# A nanobody against a bacterial nucleotidyltransferase domain

A tyrosine on a strand near the end of the target's chain marks this site, offering both a ring to lean against and a hydroxyl for hydrogen bonding. The target is a bacterial polymerase beta nucleotidyltransferase domain-containing protein, and the site spans that strand and the N-terminal helix.

Target sequence: MTTEQQIVATFLPFAPEKIILFGSQAHGGNDEFSDIDLIIVYKTEKRFMDRLRDLYMAWNFSKAVDILAYTPDEFNMMIRENPFIQDAVANGKTLYARPH

Starting nanobody: QVQLQESGGGLVQAGGSLRLSCAASGSTISDNIVGWYRQAPGKEREFVATIVDEGNTNYADSVKGRFTISRDNAKNTVYLQMNSLKPEDTAVYYCAVLGPSEDEDVLFYDYWGQGTQVTVSS

Structure prediction before any mutation:
Amino acid sequence: MTTEQQIVATFLPFAPEKIILFGSQAHGGNDEFSDIDLIIVYKTEKRFMDRLRDLYMAWNFSKAVDILAYTPDEFNMMIRENPFIQDAVANGKTLYARPH
Amino acid sequence: QVQLQESGGGLVQAGGSLRLSCAASGSTISDNIVGWYRQAPGKEREFVATIVDEGNTNYADSVKGRFTISRDNAKNTVYLQMNSLKPEDTAVYYCAVLGPSEDEDVLFYDYWGQGTQVTVSS
């Protein structure tokens, strides 16, 4: 099972709509010691920091991770308005998307 | 493209048991991540269980100790054994398999079945 499949399996319990790998791990210019950078999009009523707590608690890999957790509405706004997120998505790799 | 068919749902009294089956056709799912989800009327679809491989399963807190996910690769089928059922378990149950996407921009999609109704009476 690939690392990408393992990442997706880790977060499937949150019923995500999308998981995006970005940063050096997405570009193939990374080494084994680079952080894993993820955007996780899922419906939730929790505040941003409470989302991060839940997602980091699910993370069980030795590699360091940086997580951005958005609701679908927030993510759609960030793609339109935030240059950092625009760049991350444009140069990232979508690991998982719900077909609906 | 893989097609999934759930079966084994029905009406059962509280405390009873059911075994749901998710049979796959069109593709082998033996190496795939498979999950069970459920949706009660007026509620969001919620996670129930996943199986990655024999030793790698995950459960929602609400079903831990009562439900068991398993796989029979020879039959290309995943099961959900549901014991000690409660009225709160009433929902349509769906299986989903994580598979390669046909979209070049996406690695994995979920492929969903049509669902099977489970009704638990008090």

Structures and changes in binding alike come from computer prediction, with nothing measured at the bench. Numbering is sequential along each chain, following no antibody scheme.

Initially, the binder's CDR3 runs along target residues K93 to A97, with L107 and F108 making backbone hydrogen bonds to that strand. Binder I33, F47 and V52 cover the helix and the chain's start, and binder E44 forms a salt bridge with target K43. Each mutant is made from the baseline, the best design so far, and every edit is in the binder.

## The CDR3 strand

Q: What does F108H do in CDR3?

A: It comes out far behind in the prediction. Binder F108 rests against target E4, Q5 and L95, while its backbone hydrogen-bonds to L95 and A97. With histidine, the nanobody cannot be placed reliably. The smaller, more polar ring probably suits the greasy surface around target L95 poorly.

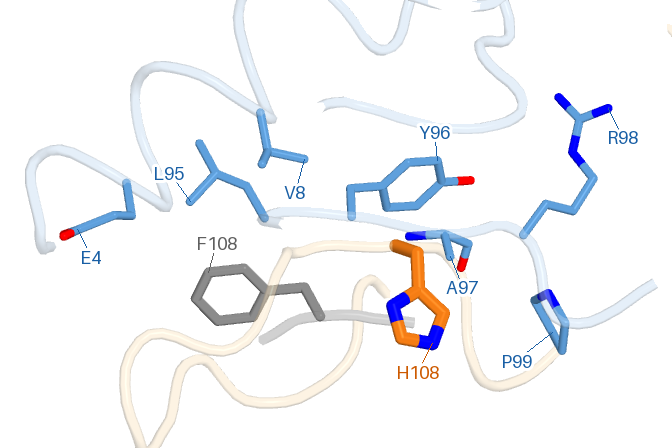
F108H laid onto the earlier design's pose, with the old side chain gray, the new one orange and target residues, including E4, V8 and L95, blue. These views use one predicted model apiece and draw its polar contacts as dashes; a bond that most other predictions lack is treated as absent in the text.

Q: How does V106I, also in CDR3, fare?

A: It is about level in the prediction, so the baseline stays. Valine lies against target T94, Y96 and A97, and isoleucine keeps T94 and A97 but loses Y96. Elsewhere, binder T50 gains contact with target L12, and binder N58 with target P13. The extra carbon seems tolerated without net benefit.

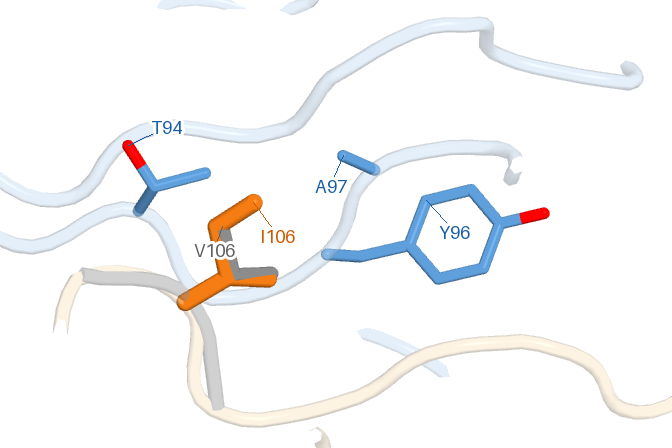
V106I beside target T94, Y96 and A97.

Q: What happens with F108S?

A: This edit is expected to reduce affinity sharply. Serine removes the ring that meets target E4, Q5 and L95, and no dependable binding arrangement emerges. Its backbone could in principle make the same hydrogen bonds, which suggests that the strand pairing needs support from a nonpolar side chain.

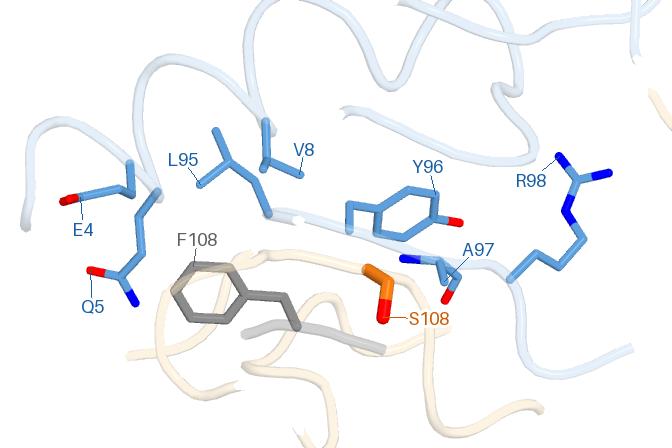
F108S laid onto the earlier design's pose, near target E4, Q5, V8 and L95.

Q: What about the CDR3 pair D105G/F108L?

A: The mutant falls far behind in the prediction. In the baseline, binder D105 only grazes target T94, while F108 sits against E4, Q5 and L95. The new contacts are too uncertain to read. Glycine removes a charge and may loosen the loop, and leucine changes the packing shape, but this mutant cannot separate their effects.

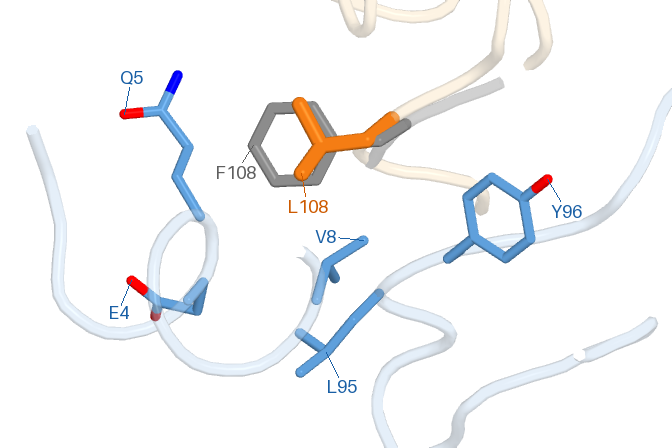
The F108L edit among target E4, Q5, V8, L95 and Y96.

## CDR1 and CDR3 across helix and strand

Q: How does I33L in CDR1 compare with the baseline?

A: It comes out behind in the prediction. Isoleucine touches target M1 and A9, whereas leucine keeps A9 and trades M1 for L12, farther along the helix. The side chains are equal in size and similarly greasy, so shape is the likely cause: branching close to the backbone may fit better here.

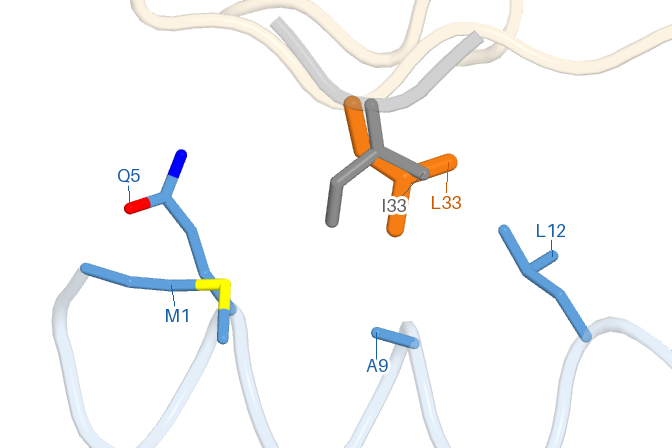
I33L with target M1, Q5, A9 and L12.

Q: What is the effect of D110F, late in CDR3?

A: A large reduction in affinity is expected. Binder D110 both lies against target Y96 and hydrogen-bonds to it, and the mutant has no trustworthy placement. A phenylalanine side chain cannot make that bond, so the loss of a polar partner for the tyrosine is a plausible explanation.

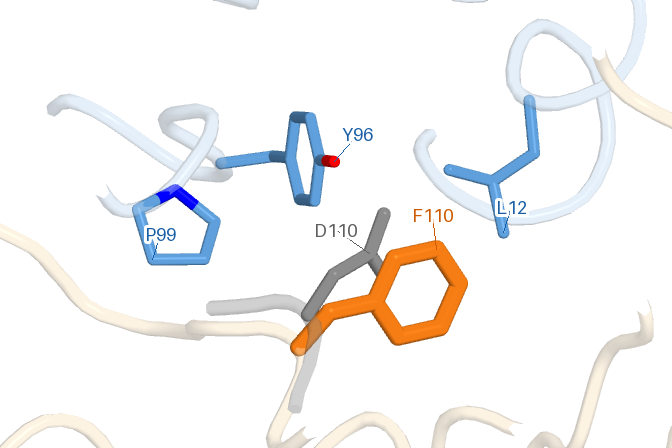
D110F near target L12, Y96 and P99.

Q: Where does D105Q/L107W, within CDR3, leave the design?

A: It lands far behind in the prediction. Binder L107 fits against target E4, K93 and L95 and bonds through its backbone to T94, which D105 merely brushes. How the mutant would dock is unresolved. Tryptophan may be too bulky for the leucine's place, although losing the charge at 105 could also matter.

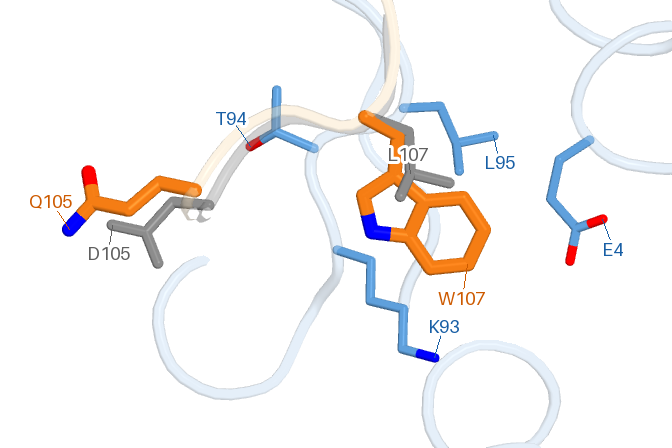
L107W and D105Q with target E4, K93, T94 and L95.

Q: What does V106S do?

A: It is expected to reduce affinity greatly. Valine covers target T94, Y96 and A97, and with serine the complex is no longer modelled with confidence. Since isoleucine is tolerated here, the position appears to need a nonpolar side chain over the strand, something a small hydroxyl-bearing residue cannot supply.

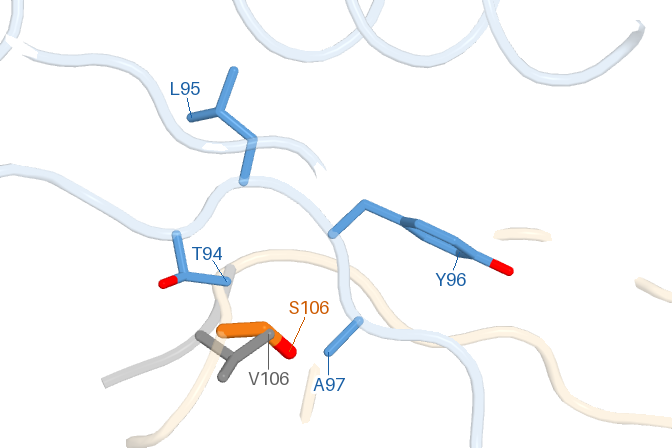
V106S against target T94, L95, Y96 and A97.

## CDR2 and the middle of CDR3

Q: How does T50R/L107F, spanning CDR2 and CDR3, turn out?

A: The prediction puts it far behind. Binder T50 has only a glancing contact with target L12, and L107 nestles against E4, K93 and L95. Neither replacement can be located reliably on the target. A long, charged arginine may be unwelcome beside L12, or a rigid ring may not fit at 107, and the pair leaves both possibilities open.

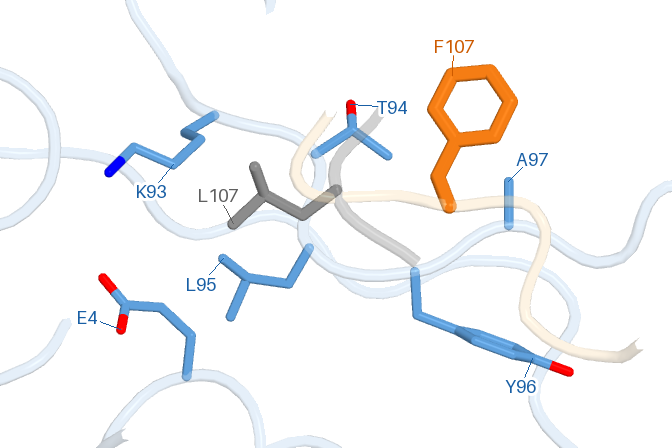
The L107F edit laid onto the earlier design's pose, near target E4, K93, T94 and L95.

Q: And T50I/L107W at the same positions?

A: This mutant also comes out far behind in the prediction, with no credible docking to inspect. Isoleucine is chemically a reasonable neighbor for target L12, while tryptophan must occupy the leucine's space by E4, K93 and L95. Every mutant with a ring at binder 107 fares badly, which points toward crowding, but none tests that edit alone.

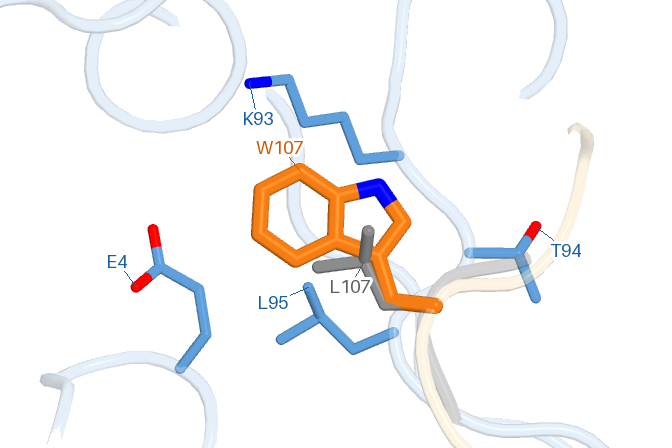
The L107W edit beside target E4, K93, T94 and L95.

## The flanks of the CDR3 strand, and CDR1

Q: What follows from D105L in CDR3?

A: Affinity is expected to drop. Aspartate and leucine alike only skim target T94, so the contacts do not explain the result. Aspartate may simply suit this part of the loop better, and its removal could have contributed to the earlier results with D105G and D105Q.

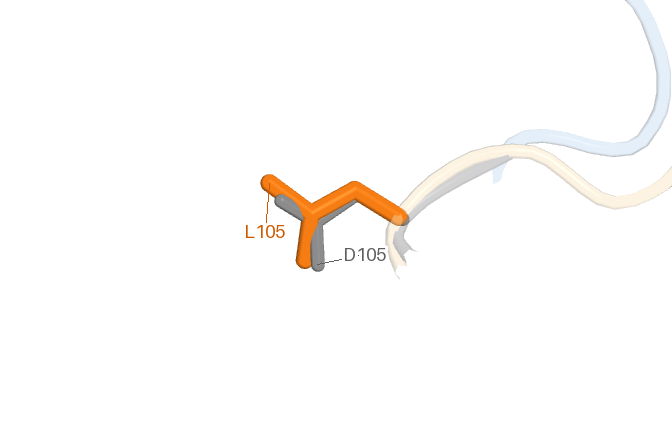
D105L, with no target residue close enough to be drawn.

Q: What comes of I33L/D110M, in CDR1 and CDR3?

A: The pair trails far behind in the prediction. The baseline sets binder I33 against target M1 and A9 and bonds D110 to Y96, while the mutant's position is uncertain. I33L alone causes a milder setback, so methionine probably adds to it, perhaps because it cannot replace aspartate's hydrogen bond.

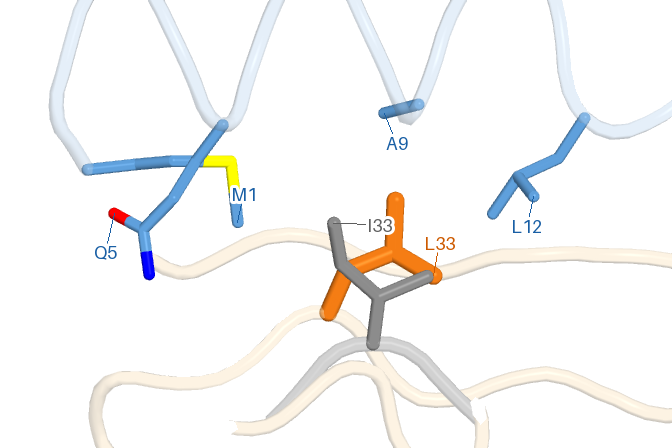
The I33L edit near target M1, Q5, A9 and L12.

Q: How does Y109Q in CDR3 fare?

A: It comes out ahead in the prediction and becomes the baseline. Tyrosine leans on target A97, whereas glutamine meets P99 in the loop beyond the strand. A slimmer, flexible polar side chain may sit more easily at this edge of the site, though the exchange of contacts does not establish why.

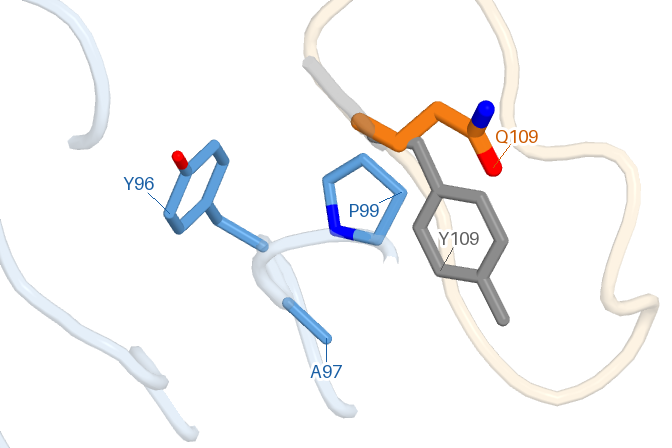
Y109Q with target Y96, A97 and P99.

Q: With Y109Q in place, what does D110Y do?

A: It is expected to reduce affinity, so D110 stays. The new tyrosine touches target L12 and Y96 but lacks the hydrogen bond to Y96. Binder F108 also loses its backbone bond to target A97, and Q109 its contact with P99. The bulky ring seems to nudge this end of CDR3 out of position.

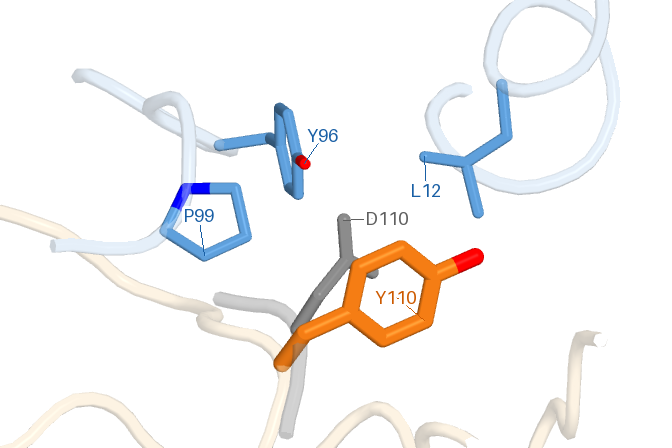
D110Y beside target L12, Y96 and P99.

## Facing the target helix

Q: What happens with I33V/F108L, in CDR1 and CDR3?

A: The mutant moves ahead in the prediction, and both edits join the baseline. Beforehand, binder I33 touches target M1, Q5 and A9, and valine retains M1 and A9. At 108, the side-chain contacts shift from target E4 and Q5 to Q5 and V8, while the backbone bonds to L95 and A97 persist.

Valine preserves isoleucine's branching near the backbone, and leucine finds a nonpolar partner in V8, so either might help. F108L also appeared in the unfavorable D105G/F108L mutant, showing that a pair's outcome need not hold for each of its edits.

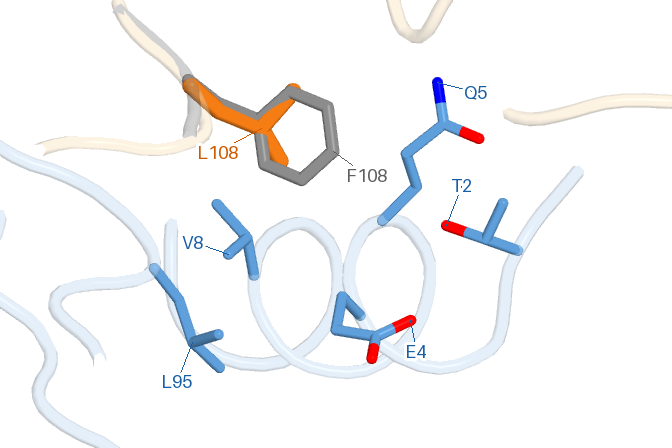
The F108L edit among target T2, E4, Q5, V8 and L95.

Q: What is the effect of N32Q in CDR1?

A: It is expected to enhance affinity and is carried forward. Asparagine just brushes target M1, and the longer glutamine lightly reaches both M1 and Q5. Nearby, the backbone of binder D31 gains a hydrogen bond to target Q5, while V33 loses contact with M1. The benefit may be indirect, arising from a small resettling of CDR1 against the helix.

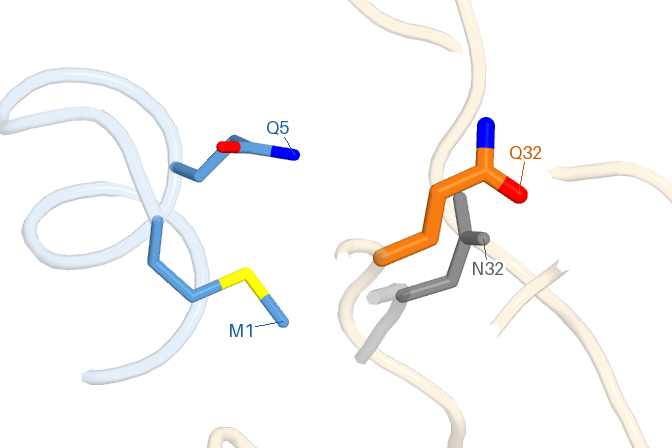
N32Q near target M1 and Q5.

## The whole interface

The best design overall is N32Q/I33V/F108L/Y109Q, which comes out far ahead of the starting nanobody in the prediction and has a confidently modelled interface.

Final sequence: QVQLQESGGGLVQAGGSLRLSCAASGSTISDQVVGWYRQAPGKEREFVATIVDEGNTNYADSVKGRFTISRDNAKNTVYLQMNSLKPEDTAVYYCAVLGPSEDEDVLLQDYWGQGTQVTVSS

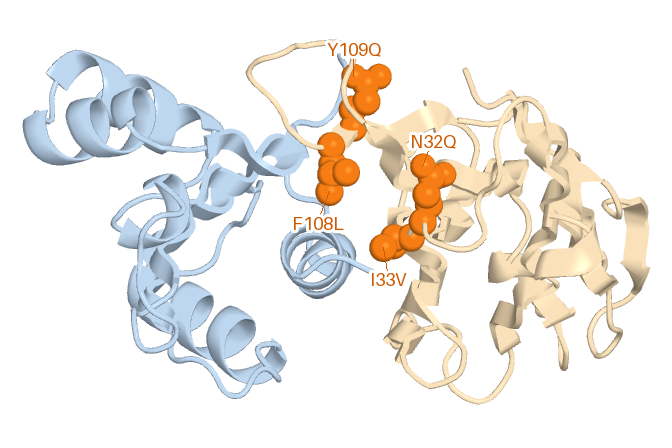
The final complex, with the target pale blue, the binder pale orange and the side chains that differ from the start as orange spheres.

The predictions favor a binder whose CDR3 pairs with the target strand, using the backbone of positions 107 and 108 to bond to target T94, L95 and A97. Nonpolar side chains accompany that pairing: valine or isoleucine at 106, leucine at 107, and phenylalanine or leucine at 108, the latter favored together with V33. On the flanks, they prefer aspartate at 105, glutamine over tyrosine at 109, and aspartate at 110 to hydrogen-bond to target Y96.

Toward the helix, they favor glutamine at binder 32 and a beta-branched nonpolar residue at 33. Binder F47, T50 and V52 cover target P13, L12 and M1 respectively, and binder L98 bridges target V8 and Y96, though none of these is edited alone.

The predictions disfavor histidine or serine at binder 108, serine at 106, leucine at 33 or 105, and aromatic rings at 110. Rings at 107 and methionine at 110 also look best avoided, although that evidence comes only from paired edits.